User: The target is an archaeal CoA-binding domain-containing protein.

Target sequence: MQKTIAVIGASADRQKFGNKAVRAYKEKGWKVFPVNLKEKEIEGLKCYASILDLPGKPDRVSVYLPPTVTLSLIPELRKAKVKEVILNPGAESDELIAALKKKGIKPIMICSIRAIGVDPDAM

Starting minibinder: GVSEKKKEEIERVFKKYLENAKEDFKDIGEDDAQVLKGRMKQVLSVIKDSRSGQASDEEVRAALKYLRKALKKYKSPGAKKLLKKVEKFLK

Predicted complex (target, then binder):
Amino acid sequence: MQKTIAVIGASADRQKFGNKAVRAYKEKGWKVFPVNLKEKEIEGLKCYASILDLPGKPDRVSVYLPPTVTLSLIPELRKAKVKEVILNPGAESDELIAALKKKGIKPIMICSIRAIGVDPDAM
Amino acid sequence: GVSEKKKEEIERVFKKYLENAKEDFKDIGEDDAQVLKGRMKQVLSVIKDSRSGQASDEEVRAALKYLRKALKKYKSPGAKKLLKKVEKFLK
Repeated sequence: MQKTIAVIGASADRQKFGNKAVRAYKEKGWKVFPVNLKEKEIEGLKCYASILDLPGKPDRVSVYLPPTVTLSLIPELRKAKVKEVILNPGAESDELIAALKKKGIKPIMICSIRAIGVDPDAM
Repeated sequence: GVSEKKKEEIERVFKKYLENAKEDFKDIGEDDAQVLKGRMKQVLSVIKDSRSGQASDEEVRAALKYLRKALKKYKSPGAKKLLKKVEKFLK
């Protein structure tokens, strides 16, 4: 069964970790849902404006946004029934972590690329 | 692009709506009102990031279009009033 990941804050810029994550997960055989308000397509994959627009519930949700932007998305994460999110290095803050927990969303502070055995510097 | 004058006006308008959101969105269900508030806060955050170079003017416009899409779903006077202001900002 193919695992699925939503990359919130995915990027068209191949130097950014939000792009490296899309490529790393795609290379490792995951179905990848890039999420970005501006882009129609990222790395050949349809890009969605919101977690609410995805065609299915992702097995993993990984965030590459500034904490203040992610705070603004908590209502959409709740509406999508997201139960946990990966906050990559630099995407976390004490306020965001507390706000997610208060809304029943478990924050996981790890690098999502390293979590599948990929070195981000090699991407 | 989005001029600094336009960014300041967006901030003034949205801060006012966020302060009066209960009254301005009184005919919208609580969950939907929270999504609208979140989208306004997202625009404010992207504007702040655009000044530090962490976001582009295109991202500010994308966030505004995202808010506009949600506002179009509601007949509430407050939502219609805000929709008109957002459409003006996007011109």

All structures and binding effects discussed here are inferred by computation, not observed.

Is mutating the binder's tyrosine 66 to leucine an improvement over the starting design?

Reply: No, it's predicted to be a large step backward. Tyr66, on helix 3, rests against the target's Leu37, Ala49, Ser50 and Glu76 and hydrogen bonds to Ser50 and Glu76. The leucine variant cannot be placed reliably on the target, suggesting that this design depends on those contacts.

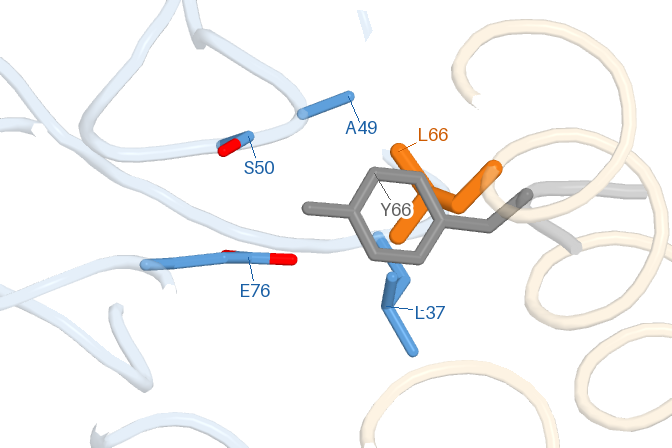
Tyrosine 66 to leucine, with the old side chain gray, the new one orange, and the target's Leu37, Ala49, Ser50 and Glu76 blue. Dashes in these pictures mark polar contacts in a single prediction; the description keeps to bonds found in a majority of the models.

User: Does binding get worse or better with aspartate 31 to glutamate?

Reply: Better, the predictions say. Asp31, on helix 2, has no lasting contact, whereas glutamate lies against the target's Lys79. Its extra methylene probably supplies the reach while keeping a charge that suits lysine. This becomes the current lead.

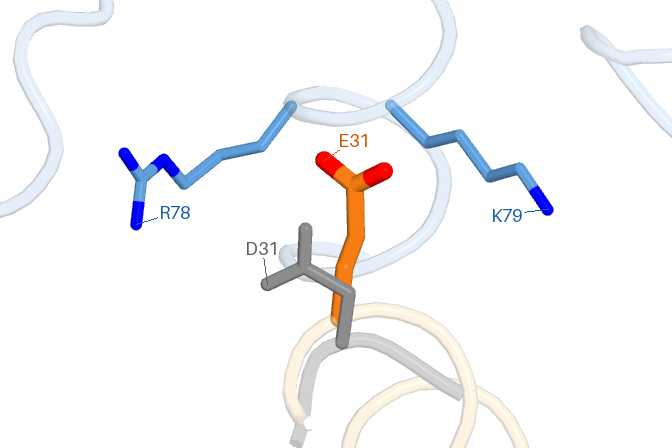
Aspartate 31 to glutamate, with the target's Arg78 and Lys79.

User: In what direction, if any, does tyrosine 66 to leucine move binding in this new lead?

Reply: Sharply downward, as modelled. Tyrosine has the same partners as before, and replacing it again leaves no dependable binding arrangement. The binder's Glu31 apparently cannot compensate.

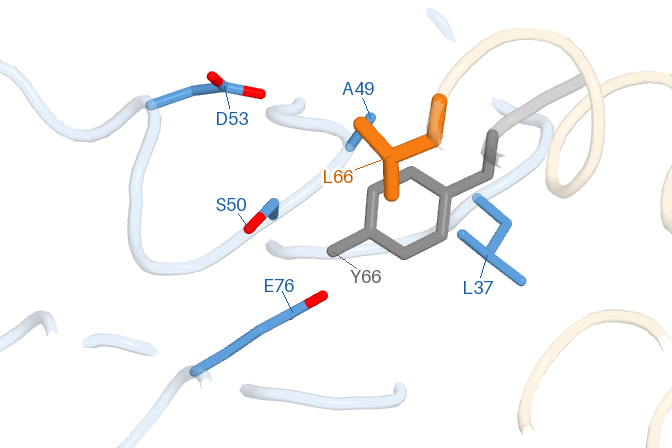
Tyrosine 66 to leucine, with the target's Leu37, Ala49, Ser50, Asp53 and Glu76.

User: What is the expected outcome of tyrosine 66 to arginine?

Reply: Binding is expected to be impaired relative to the current lead. Arginine keeps contact with the target's Leu37 and Ala49, hydrogen bonds to the Ala49 backbone and forms a salt bridge with Glu76, but leaves Ser50. The binder's Arg39 and Lys69 gain links to the target's Ser50 and Asp53, respectively. These polar gains seem not to make up for the ring here.

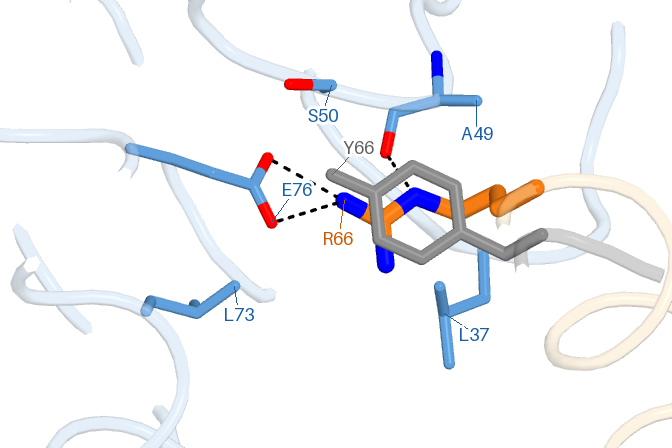
Tyrosine 66 to arginine, with the target's Leu37, Ala49, Ser50, Leu73 and Glu76.

User: Would glutamate 58 to lysine make a stronger or a weaker candidate?

Reply: Neither; it is predicted to be equivalent. Glu58, on helix 3, touches the target's Lys38. Lysine gives up that contact, as does the binder's Ala62, so both contacts appear dispensable. The lead is unchanged.

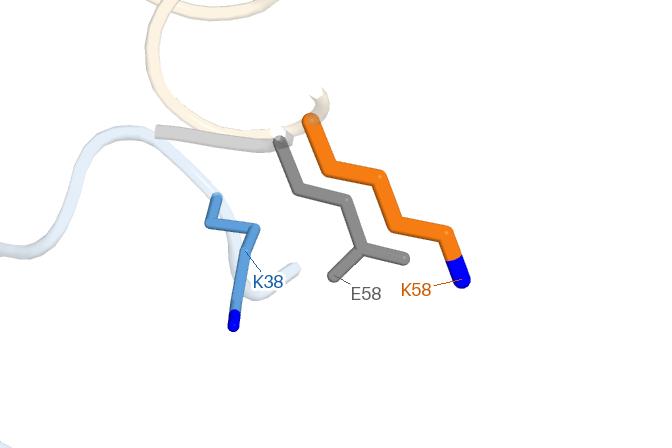
Glutamate 58 to lysine, with the target's Lys38.

User: Is glutamine 34 to tryptophan an improvement over the current lead?

Reply: No, it's a major predicted setback. Gln34, on helix 2, sits against the target's Pro75. With tryptophan, no convincing complex emerges, perhaps because the bulky indole does not fit there.

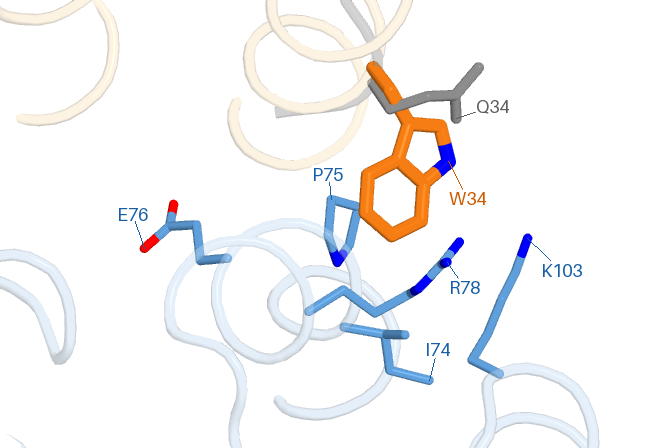
Glutamine 34 to tryptophan, overlaid on the earlier design's pose, with the target's Ile74, Pro75, Glu76, Arg78 and Lys103.

User: Is binding worse or better with tyrosine 66 to methionine?

Reply: Much worse, by prediction. Tyrosine's contacts give way to an uncertain placement of the binder. Like leucine, methionine cannot reproduce the hydrogen bonds to the target's Ser50 and Glu76, which this lead may need.

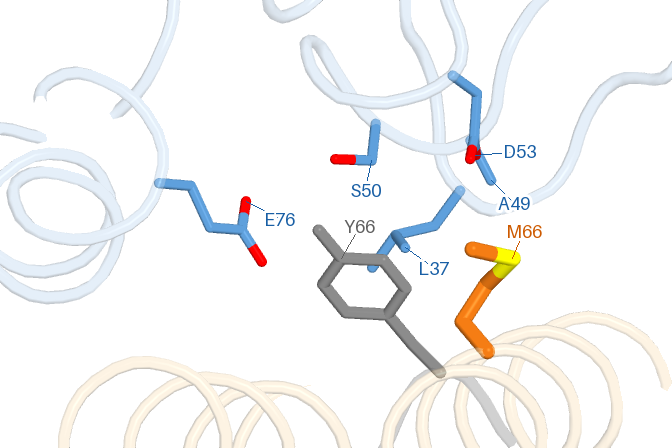
Tyrosine 66 to methionine, with the target's Leu37, Ala49, Ser50, Asp53 and Glu76.

User: Which way, if any, does phenylalanine 89 to tyrosine move binding?

Reply: Predicted binding stays put. Neither ring makes sustained contact with the target from this position on helix 4, so the added hydroxyl presumably has nothing to offer the interface. The lead keeps Phe89.

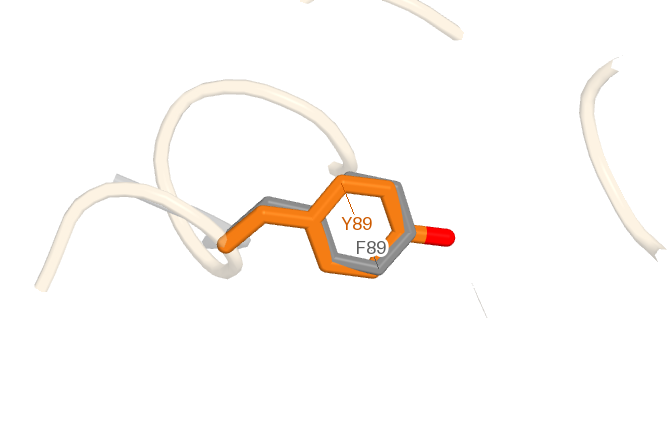
Phenylalanine 89 to tyrosine, with no target residue near enough to draw.

User: What should I expect from glutamine 34 to glutamate?

Reply: Improved binding is expected, and this becomes the current lead. Both side chains lie against the target's Pro75, so the contacts don't explain the gain. The negative charge may suit the region around the target's Arg78 and Lys79, though no new salt bridge appears.

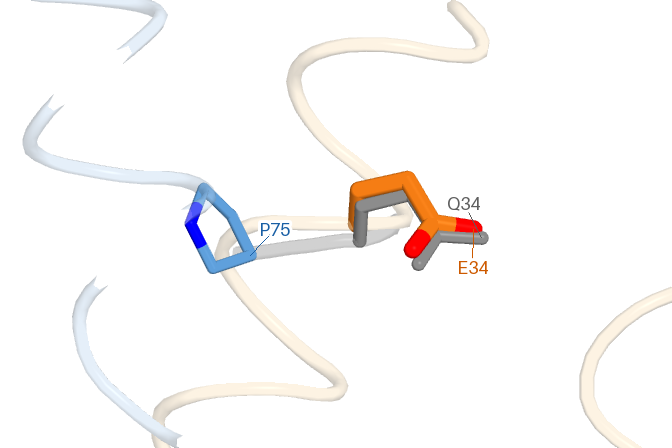
Glutamine 34 to glutamate, with the target's Pro75.

User: Does glycine 38 to leucine give a stronger or a weaker candidate?

Reply: Far weaker, it seems from the modelling. Gly38, on helix 2, just grazes the target's Ser72, and the leucine variant finds no trustworthy fit. Having no side chain probably lets the helix approach closely.

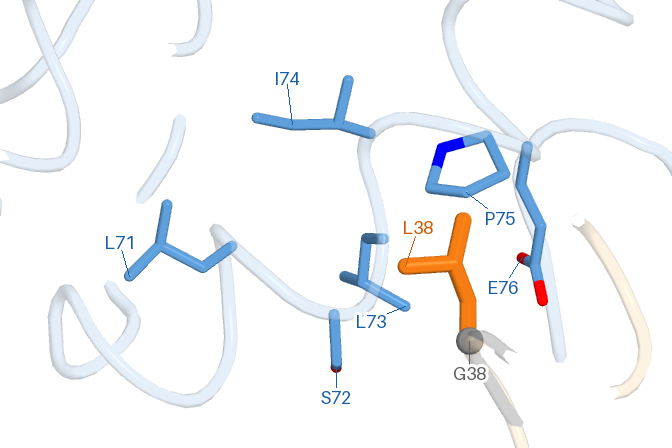
Glycine 38 to leucine, overlaid on the earlier design's pose, with the target's Leu71 through Glu76.

User: Does glutamate 59 to tyrosine improve on the current lead?

Reply: Yes, it's a predicted improvement, and it carries forward. Glu59, on helix 3, only brushes the target's Lys38, while tyrosine settles against Leu37 and Lys38. A broad ring plausibly covers their hydrocarbon portions better. Meanwhile, the hydrogen bond to the target's Ser50 passes from the binder's Tyr66 to its Arg39.

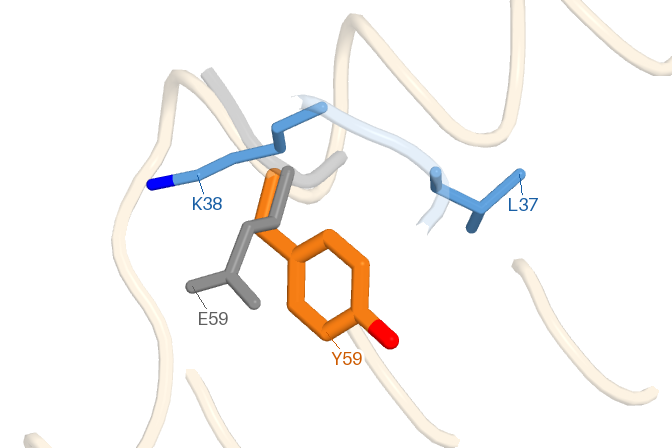
Glutamate 59 to tyrosine, with the target's Leu37 and Lys38.

User: Does valine 35 to leucine make binding worse or better?

Reply: Much worse, the predictions indicate. Val35, on helix 2, nestles among the target's Leu52, Pro75, Glu76 and Lys79; leucine loses Leu52. The binder's Ser45 gains the target's Val69, but its Glu34 leaves Pro75 and its Arg39 loses the Ser50 hydrogen bond. The larger side chain may be shifting the helix.

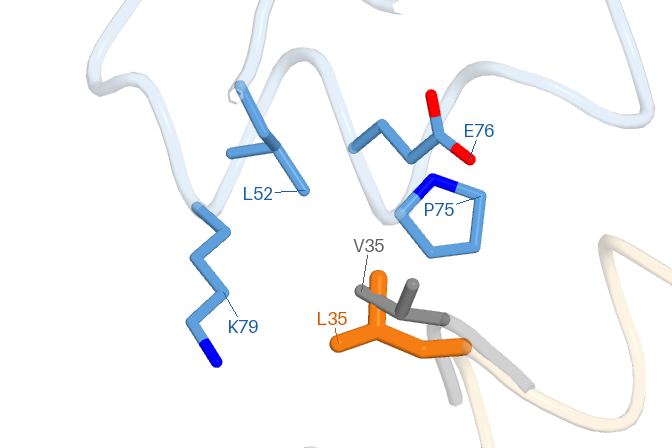
Valine 35 to leucine, with the target's Leu52, Pro75, Glu76 and Lys79.

User: In what direction, if any, would glutamate 58 to glutamine move binding?

Reply: In neither direction, as computed. Glutamine sits more fully against the target's Lys38, which glutamate only skims in this lead. Together with the lysine step, this suggests charge matters little here. Glu58 stays.

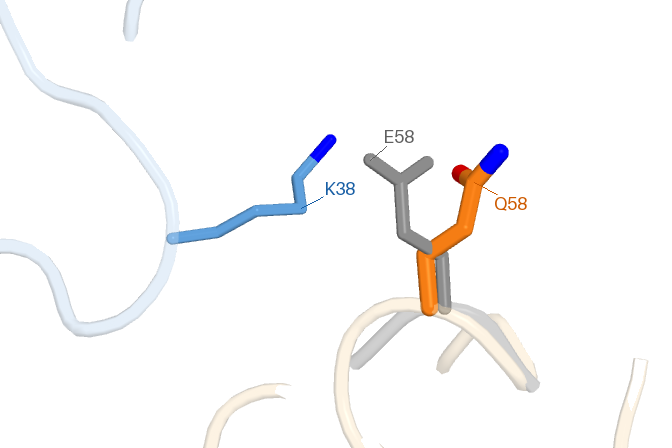
Glutamate 58 to glutamine, with the target's Lys38.

User: How is glutamine 42 to phenylalanine expected to compare with the current lead?

Reply: Predicted binding is severely impaired. Gln42, on helix 2, lightly touches the target's Leu37, Val69, Ser72 and Leu73; phenylalanine presses against Leu37 and Val69. The binder's Tyr66 and Lys69 gain polar links to the target's Glu76 and Asp53, but its Arg39, Ala62 and Tyr66 lose their holds on Ser50, Leu37 and Ala49, respectively. The rigid ring may win local contact by unsettling its neighbours.

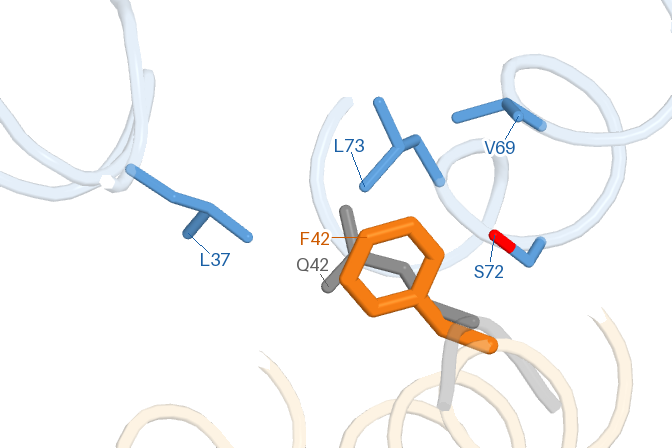
Glutamine 42 to phenylalanine, with the target's Leu37, Val69, Ser72 and Leu73.

User: Would aspartate 49 to leucine be a stronger or a weaker candidate?

Reply: Stronger, by prediction, making it the current lead. Asp49, on helix 2, hardly reaches the target's Val69. Leucine meets the target's Pro66, and the binder's Ser45 now rests on Val69. A hydrocarbon side chain likely suits this nonpolar patch better than a carboxylate, which is costly to take out of water.

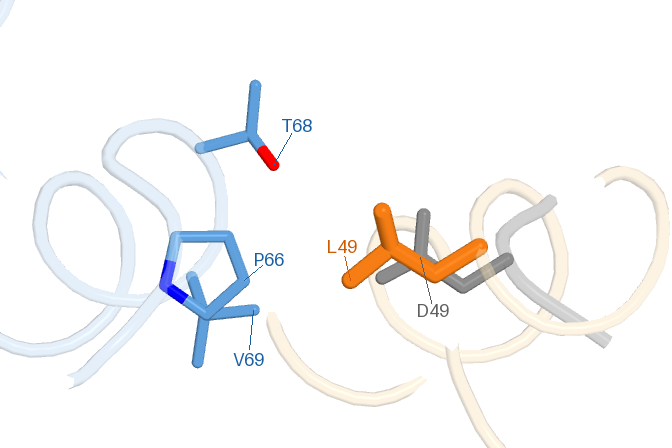
Aspartate 49 to leucine, with the target's Pro66, Thr68 and Val69.

User: Is tyrosine 66 to leucine an improvement over this lead?

Reply: Yes, here it's predicted to be an improvement, and it is kept. In this background, Tyr66 touches the target's Leu37, Ala49 and Ser50 and hydrogen bonds to Asp53. Leucine retains Ala49 and Ser50, the binder's Lys69 forms a salt bridge with Asp53, and its Val35 loses the target's Glu76.

The same mutation fares very badly in earlier steps, but the binder's Tyr59 now covers Leu37 and its Arg39 bonds to Ser50, which may relieve Tyr66 of those jobs. No step isolates which intervening mutation allows the reversal.

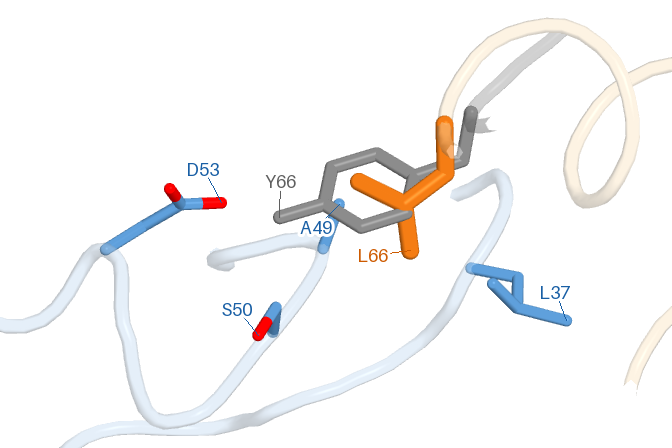
Tyrosine 66 to leucine, with the target's Leu37, Ala49, Ser50 and Asp53.

User: Does binding get worse or better with valine 35 to glutamine?

Reply: Far worse, as modelled. Valine touches the target's Pro75 and Lys79; glutamine adds Glu76 and a hydrogen bond to the Pro75 backbone. Yet the binder's Glu31, Glu34 and Leu66 part from the target's Lys79, Pro75 and Ser50, respectively. As with leucine, a longer side chain seems to disturb the surrounding fit.

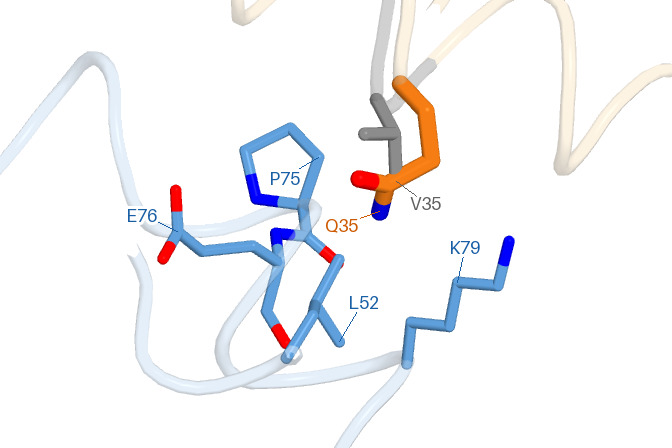
Valine 35 to glutamine, with the target's Leu52, Pro75, Glu76 and Lys79.

User: Which way, if any, would arginine 39 to valine move binding?

Reply: Steeply downward, in the predictions. Arg39, on helix 2, hydrogen bonds to the target's Ser50 and forms a salt bridge with Glu76. Short, uncharged valine merely grazes Ser72 and Glu76. The binder's Val35 regains Glu76, while its Leu66 loses the target's Ala49. Losing arginine's polar links is probably the main cost.

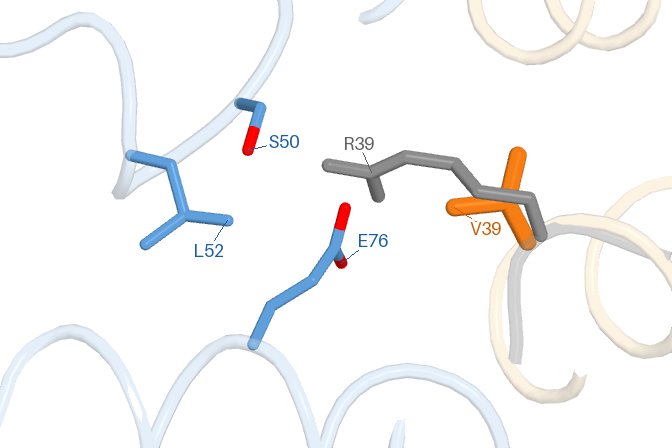
Arginine 39 to valine, with the target's Ser50, Leu52 and Glu76.

User: What is the expected outcome of glutamate 31 to tyrosine?

Reply: Binding is expected to be greatly impaired. Glutamate lies against the target's Lys79, whereas tyrosine moves to Arg78. Given the aspartate comparison, this position may need both a negative charge and enough length to reach Lys79.

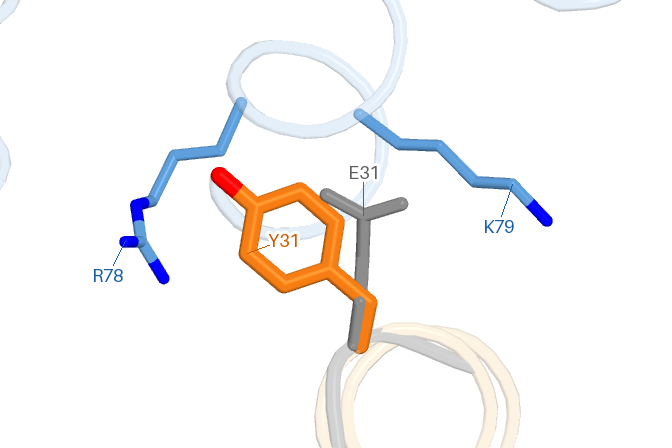
Glutamate 31 to tyrosine, with the target's Arg78 and Lys79.

User: Which design comes out best overall?

Reply: The one combining aspartate 31 to glutamate, glutamine 34 to glutamate, aspartate 49 to leucine, glutamate 59 to tyrosine and tyrosine 66 to leucine. It is predicted to bind far better than the start, and its interface is modelled with confidence.

Its sequence: GVSEKKKEEIERVFKKYLENAKEDFKDIGEEDAEVLKGRMKQVLSVIKLSRSGQASDEYVRAALKLLRKALKKYKSPGAKKLLKKVEKFLK

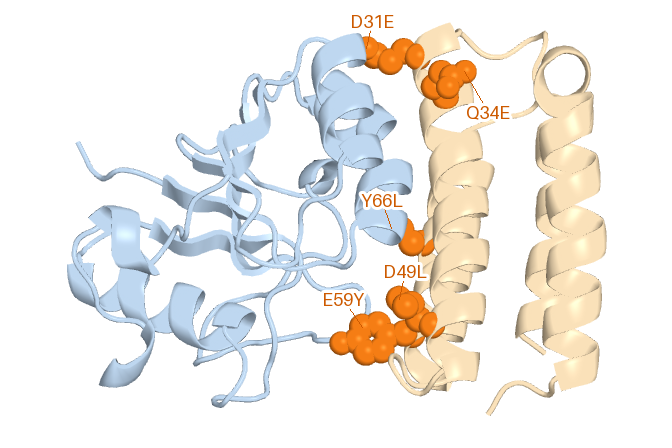
The whole final complex, with the target pale blue, the binder pale orange, and side chains that differ from the start as orange spheres.

User: What does this target want from a binder?

Reply: Along binder helix 2, the predictions favor acidic residues near the target's Pro75 and Lys79: Glu34 against the proline, Glu31 against the lysine, and Asp32 in a salt bridge with it. They favor a compact Val35 beside them, and a long, positive Arg39 linking the target's Ser50 and Glu76. Further along, the binder's Gln42, Ser45 and nonpolar Leu49 meet the target's Leu37, Val69 and Pro66, respectively.

On helix 3, they favor aromatic Tyr59 and small Ala62 over the target's Leu37 and Lys38, with the tyrosine also hydrogen bonding to its Asn36. The binder's Lys69 pairs with the target's Asp53. At binder position 66, leucine is favored only in the design carrying the other retained mutations; earlier designs prefer tyrosine. Binder positions 58 and 89 tolerate the changes tried, even though Glu58 ends up in a salt bridge with the target's Lys38.

The predictions argue against bulky replacements at binder positions 31, 34, 38 and 42, longer side chains at 35, and giving up Arg39's polar links. A new contact appears to be worth little if it displaces the ones around it.